# A nanobody against an HTH hxlR-type domain-containing protein

Target, from unclassified Theionarchaea: MEDTQEKEPLKILFSKGTKEMLAFTVEKGAVRHKDLLQFGNPHLVNGRLQYLYSHGLLQHHFVKDDARREWYEPTEKGRKVLTCMLYLEEVVVRDFAGPCHVLAGDR

Starting nanobody, numbered sequentially like the target: QVQLVESGGGLVQAGGSLRLSCGASGTVFFSLSMGWYRQASGKQRELVASISLFGGADYADSVKGRFTISRDNAKNTVYLQMNSLKPEDTAVYYCKANILIHPETNDYWGQGTQVTVSS

Predicted starting complex, target first:
């Protein structure tokens, strides 16, 4: 039954909003759901968050204080995936002649 | 190692304009946020403007409508267009960048550029 869980594991990763939400979370270090609504409506954002945390790219935190609080933080895996996505975008946008290296040097 | 180098500071009369630039150099390809802080003599360093990779720009209230931050990601460069300058804008302006180098993000600072606005 492993095939029924996700047949196209990169589809949502490259869908509208995912890269932007992941990058923003890495930039800020911690974000709340409301901070991510700049990248899409609640339905889109919820779906992207479910994808991101279920693949271990974000951590979901939930702490009671005076009221329920929740936020998201990036994981090491999430930062790595973001780095790969940003590099891949550079390769697509620019003519690279060299091998595919994450943060590959000049030359 | 990442180095931030500011340019474009100088002396300008009140009501004038300046454009600051800050280039990041090194092995880093991914500046997540970039921005400008300033420090007037005898005061604490304060945020002037910052720009997210995707999330837009934020400005200090004192500069809204007069300053515009922008970035050129291909050049790893951030700009600050400063219009309608006032003597109160006199300060050393520092570039800051939050830079992703796996596995971490870190803040980097430039050495500063002096902006002096004469009345």
């Amino acid at each position: 039954m492993e095939d029924t869980q996700e047949k196209e594991p990169l589809k949502i990763l490259f869908s509208k909003g995912t890269k932007e939400m992941l990058a923003f979370t890495v930039e800020k270090g911690a974000v709340r759901h409301k901070d991510l609504l700049q990248f899409g409506n609640p339905h889109l954002v919820n779906g992207r968050l479910q994808y991101l945390y279920s693949h271990g790219l974000l951590q979901h935190h939930f702490v009671k204080d005076d009221a329920r609080r929740e936020w998201y933080e990036p994981t090491e895996k999430g930062r790595k995936v973001l780095t790969c996505m940003l590099y891949l975008e550079e390769v697509v946008v620019r003519d690279f002649a060299g091998p595919c290296h994450v943060l590959a040097g000049d030359r | 190692q990442v180095q931030l180098v500011e340019s474009g500071g100088g002396l300008v009369q009140a009501g004038g304009s300046l454009r600051l630039s800050c280039g990041a150099s090194g092995t880093v390809f991914f500046s997540l946020s970039m921005g400008w802080y300033r420090q007037a003599s005898g005061k604490q360093r304060e945020l002037v403007a910052s720009i997210s990779l995707f999330g837009g720009a934020d400005y200090a209230d004192s500069v809204k409508g007069r300053f515009t931050i922008s970035r050129d990601n291909a050049k790893n460069t951030v700009y600050l267009q400063m219009n309608s300058l006032k003597p109160e804008d006199t300060a050393v302006y520092y570039c800051k960048a939050n830079i992703l180098i796996h596995p971490e993000t870190n803040d980097y600072w430039g050495q500063g550029t002096q902006v002096t606005v004469s009345s």

All structures and binding changes here are computer predictions, not laboratory measurements.

## The CDR loops and the target's helices

Q: What does Phe30Met + Leu53Gly + Leu100Val + Pro103Phe do to the starting nanobody?

A: It ranks worse, with no reliable docked structure. Originally, Phe30 in CDR1 rests on target Thr83, Leu86 and Tyr87, and Leu53 in CDR2 grazes Glu27 and Leu86. In CDR3, Leu100 meets target Leu82 and Pro103's backbone hydrogen-bonds to Arg79. Disturbed hydrophobic packing may be responsible.

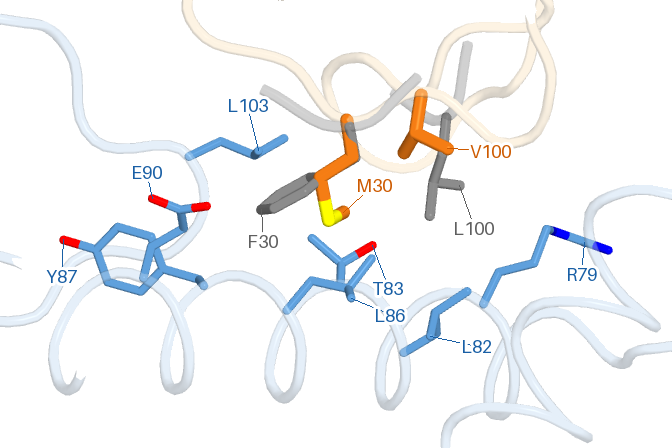
Phe30Met and Leu100Val on the earlier pose near Leu82, Leu86 and Tyr87, with old side chains gray, new ones orange and target residues blue. Dashes in these pictures mark polar contacts in a single prediction; a bond that most other predictions lack is treated as absent in the text.

Q: How does Ala57Pro + Asn98Arg compare?

A: It ranks higher, becoming the best design so far. In CDR3, Asn98 only brushed target Glu27, whereas the longer, positive Arg98 lies against that acidic residue and hydrogen-bonds to its backbone. Target Thr83 also switches partners from Phe30 to Leu100. Position 57 makes no lasting contact either way, so arginine is the likelier contributor, though it is not tested alone.

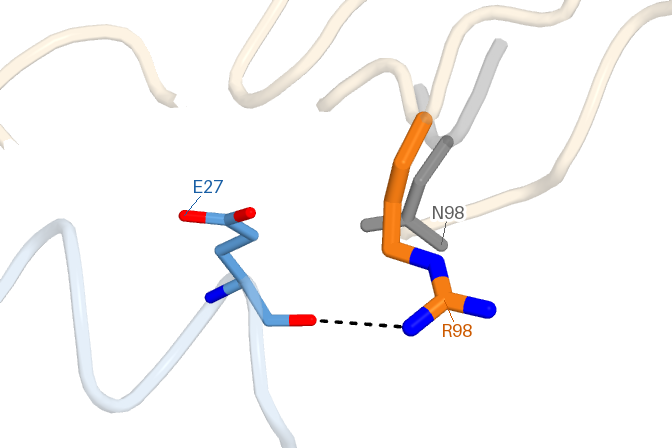
Asn98Arg with target Glu27.

## The aromatic contacts

Q: With Pro57 and Arg98 kept, what does Phe54Tyr do?

A: The ranking holds about level, so it is not adopted. Both rings sit against target Lys19, Glu20, Ala23 and Phe39, and the added hydroxyl forms no hydrogen bond here.

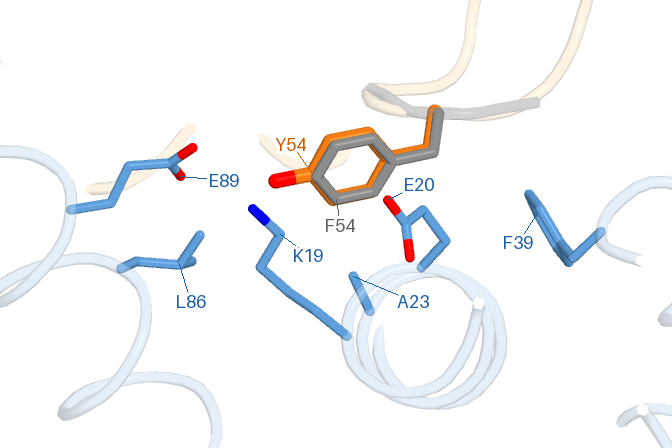
Phe54Tyr with target Lys19, Glu20, Ala23 and Phe39.

Q: And Val28Asn, in CDR1?

A: It ranks about the same, and Val28 stays. Valine leans on target Tyr87, while polar asparagine finds no consistent partner, suggesting that this contact contributes little.

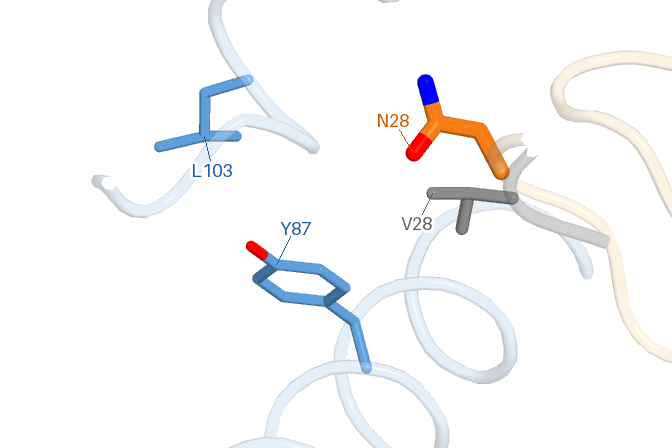
Val28Asn with target Tyr87 and Leu103.

Q: What about Val28Asn + Pro103Ala?

A: This variant ranks far lower and cannot be placed confidently. Since Val28Asn alone is neutral, suspicion falls on Ala103 or the pairing. In this sequence, proline's rigidity may help position the backbone that bonds to target Arg79.

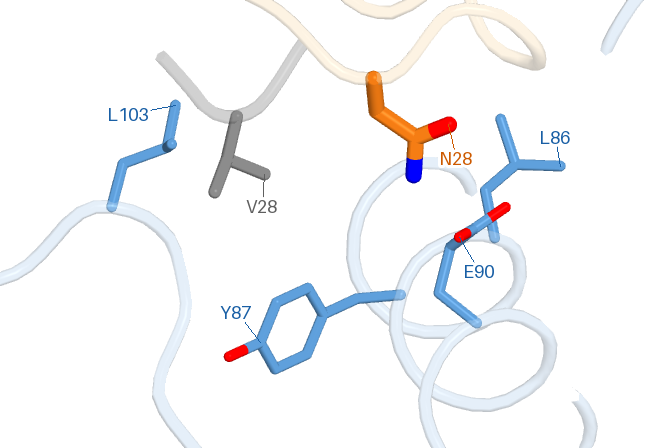
Val28Asn on the earlier pose, near target Leu86 and Tyr87.

## Around target Glu27 and Gln38

Q: How does Leu32Lys + Gly55Leu fare?

A: It ranks far worse, with no dependable pose. Leu32 nestles against target Val26 and Glu27, while Gly55 skims Gln38 and Phe39. Burying a charge beside valine or crowding CDR2 could each be costly.

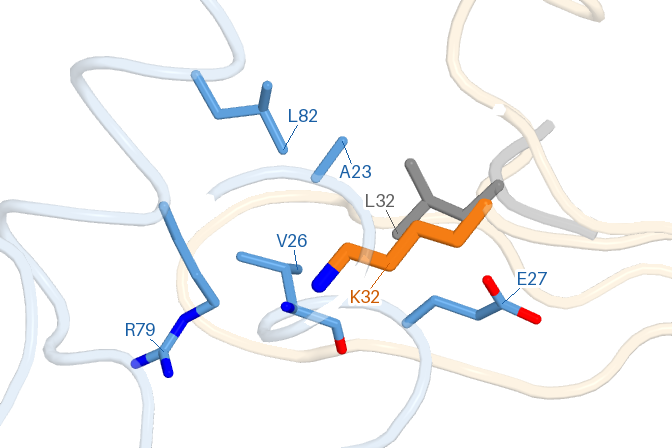
Leu32Lys on the earlier pose, near target Val26 and Glu27.

Q: What follows from Ser33Tyr + Phe54Tyr + Gly56His + Pro103Trp?

A: The variant ranks much lower, its docking uncertain. Tyr54 is tolerated alone, which points toward the other rings. They replace compact residues beside target Glu27, Gln38 and Arg79, where room may be scarce.

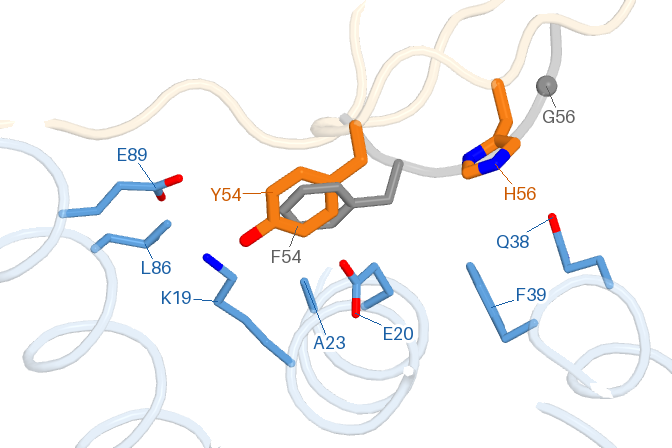
Phe54Tyr and Gly56His with target Lys19, Glu20, Gln38 and Phe39.

Q: How does Leu32Met + Ser33Pro + Phe54Trp + Ile101Ala rank?

A: Far worse, and no trustworthy pose emerges. Ile101 has no regular target partner, but the other mutations alter contacts along the target helix bearing Ala23 and Glu27. Proline might distort CDR1, or tryptophan overfill Phe54's site.

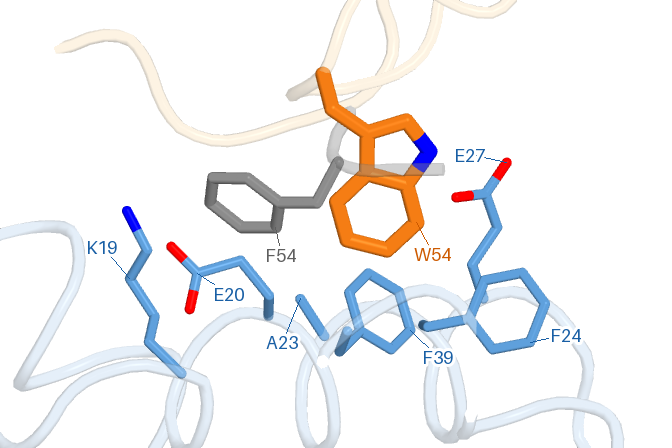
Phe54Trp with target Lys19, Glu20, Ala23 and Phe39.

## The charged and polar surface

Q: What happens with Phe54Tyr + His102Asp?

A: The ranking barely moves, and neither mutation is kept. Tyr54 retains phenylalanine's contacts. His102 in CDR3 touches target Lys80, Thr83 and Leu103, while Asp102 keeps Thr83, loses Leu103 and forms a salt bridge with Lys80. The charge pairing may merely offset lost packing.

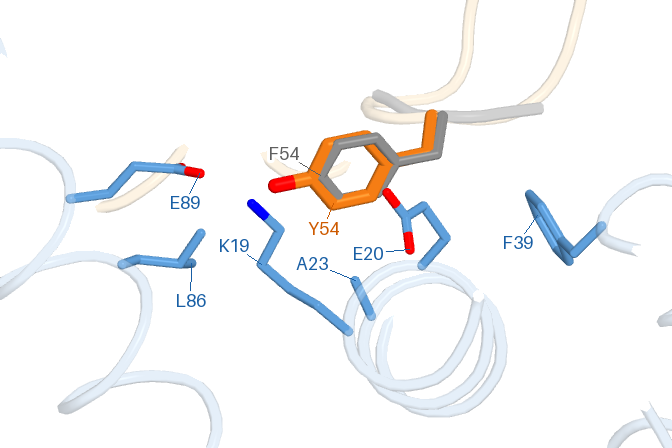
Phe54Tyr with target Lys19, Glu20, Ala23 and Phe39.

Q: What does Gly56Asn do by itself?

A: It ranks far lower, leaving no convincing pose. Gly56 only grazes target Gln38, so contacts explain little. CDR2 may need a backbone shape that glycine adopts easily, or lack space for a side chain.

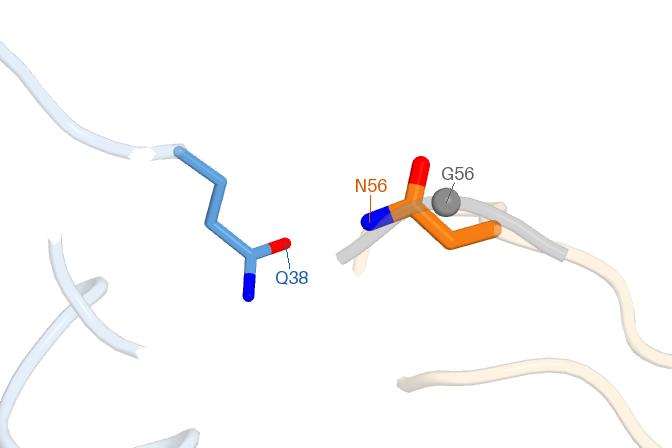
Gly56Asn with target Gln38.

Q: And Leu32Pro + Ser33Tyr + Phe54Leu + Gly56Asp?

A: The variant ranks much worse, without a reliable placement. It changes residues facing target Val26 and Glu27, removes the ring over Ala23 and replaces Gly56. Given the Gly56Asn result, that last mutation might suffice.

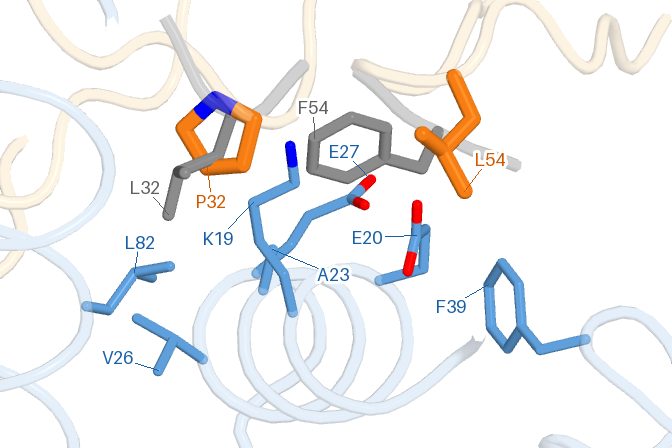
Phe54Leu and Leu32Pro on the earlier pose, near target Ala23, Val26, Glu27 and Phe39.

Q: How does Ser33Thr compare with the best design so far?

A: It ranks lower. Threonine keeps serine's contact with target Glu27 and adds a hydrogen bond to it, while Phe30 regains target Thr83. These gains do not explain the decline; perhaps the branched side chain fits less comfortably.

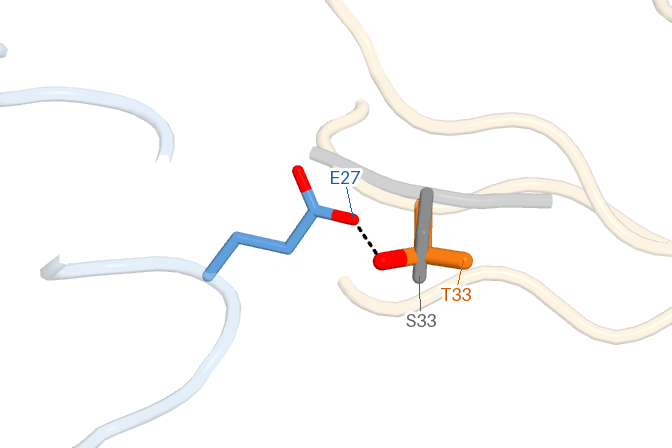
Ser33Thr with target Glu27.

## The hydrophobic patch and its neighbours

Q: What is the effect of Ser33Asn + Leu100Ile?

A: It ranks far worse, and its pose is unresolved. Asparagine adds bulk beside target Glu27, and isoleucine moves the branch point of the side chain covering Leu82 and Thr83. Either could spoil a close fit.

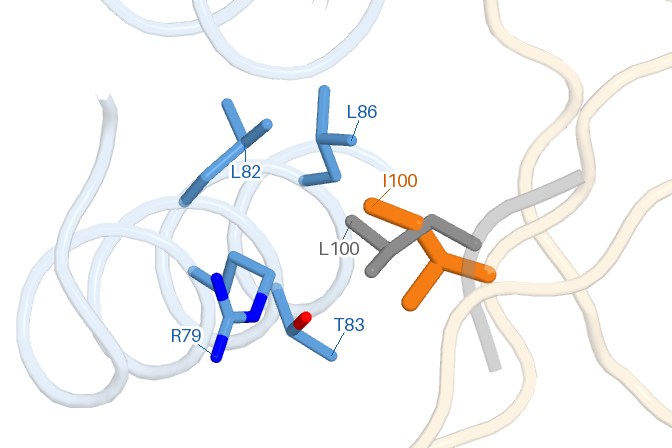
Leu100Ile with target Leu82, Thr83 and Leu86.

Q: Where does Phe30Thr + Leu32Asn + Ser52Ala + Leu100Gly land?

A: It ranks far lower, with no credible docking. It strips hydrophobic side chains from target Val26, Leu82, Leu86 and Tyr87, and removes the Ser52 hydroxyl that bonds to Glu27. The losses probably compound.

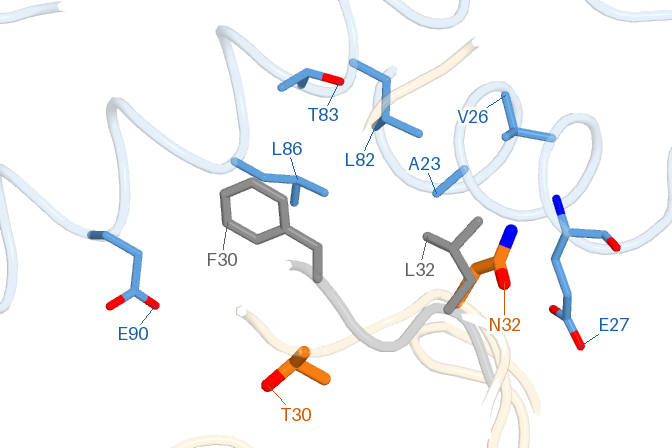
Phe30Thr and Leu32Asn on the earlier pose, near target Val26, Glu27 and Leu86.

## CDR3 and the interface rim

Q: What about Ser52Met + Gly56Ser + Arg98Tyr + His102Trp?

A: This variant ranks much worse and has no well-defined pose. It replaces the side chains that hydrogen-bond to target Glu27, gives up Gly56 and puts a larger ring near target Lys80. No single cause can be isolated.

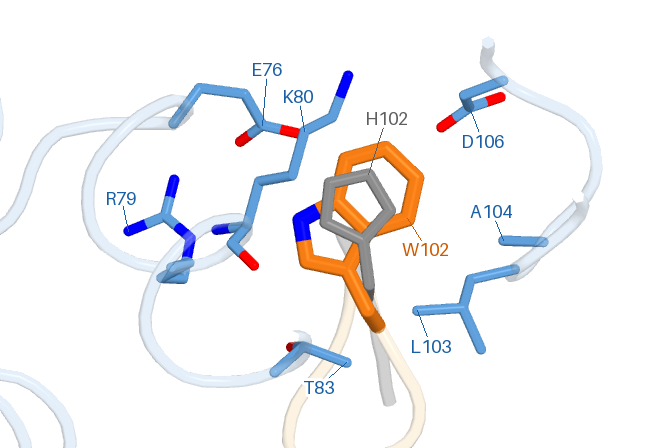
His102Trp with target Lys80, Thr83 and Leu103.

Q: How does Val28Asn + Phe54Tyr + His102Asp + Thr105Val fare?

A: It ranks better and becomes the best design so far. Asn28 touches target Tyr87, as valine did, adding a backbone hydrogen bond to it and contact with Pro99. Tyr54 leaves target Phe39 but now hydrogen-bonds to Lys19. Asp102 meets target Thr83 and Val102, without the Lys80 salt bridge. Val105, like threonine, just skims target Val26 and Arg79. Only Thr105Val is new, but the other three have never appeared all together, so credit belongs to the set.

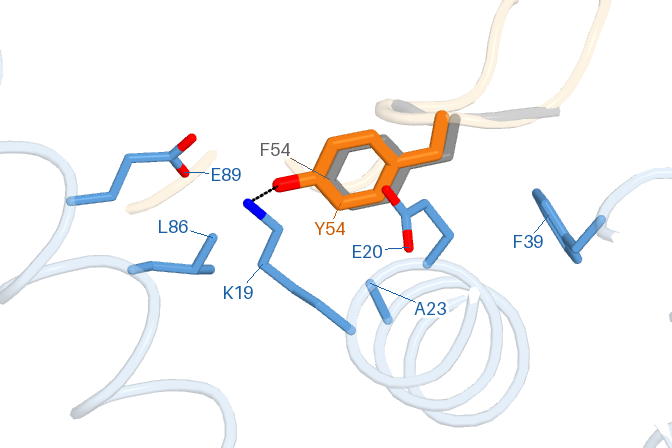
Phe54Tyr with target Lys19, Glu20, Ala23 and Phe39.

Q: With those mutations in place, what does Pro103Ala do?

A: It ranks higher and is kept. Ala103 preserves the backbone hydrogen bond to target Arg79 and also settles against Arg79 and Lys80, although Asn28 loses its bond to target Tyr87 and Asp102 its contact with Thr83. Alanine may let this version of CDR3 sit closer. Since it ranked far lower with Val28Asn earlier, its benefit appears to depend on Tyr54, Asp102 or Val105.

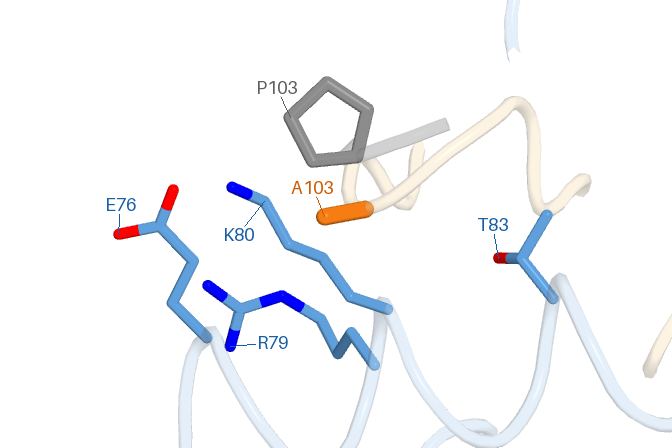
Pro103Ala with target Arg79, Lys80 and Thr83.

## The whole interface

The best design overall carries Val28Asn + Phe54Tyr + Ala57Pro + Asn98Arg + His102Asp + Pro103Ala + Thr105Val. It ranks far better than the start, with a moderately confident predicted interface.

Its sequence: QVQLVESGGGLVQAGGSLRLSCGASGTNFFSLSMGWYRQASGKQRELVASISLYGGPDYADSVKGRFTISRDNAKNTVYLQMNSLKPEDTAVYYCKARILIDAEVNDYWGQGTQVTVSS

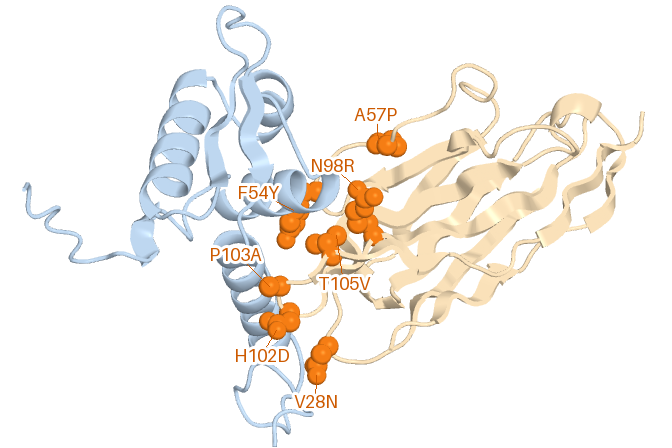
The final complex, with the target pale blue, the nanobody pale orange and side chains differing from the start as orange spheres.

The predictions favor hydrophobic cover from the binder: Phe30 on target Leu86 and Tyr87, Leu100 on Leu82 and Thr83, and Leu32 on Val26 and Glu27. They favor an aromatic at 54, phenylalanine or tyrosine, over target Lys19, Glu20 and Ala23. Support for these comes mostly from contacts and combined mutations.

Target Glu27 is the polar hub, suited by a small Ser33, a hydrogen-bonding Ser52 and a long Arg98 reaching its backbone. Target Arg79 bonds to the binder's backbone at 103, where alanine is preferred only with the accompanying mutations.

The predictions argue against replacing Gly56, enlarging Ser33 or thinning the hydrophobic cover, and an extra hydrogen bond or salt bridge does not by itself ensure a higher rank.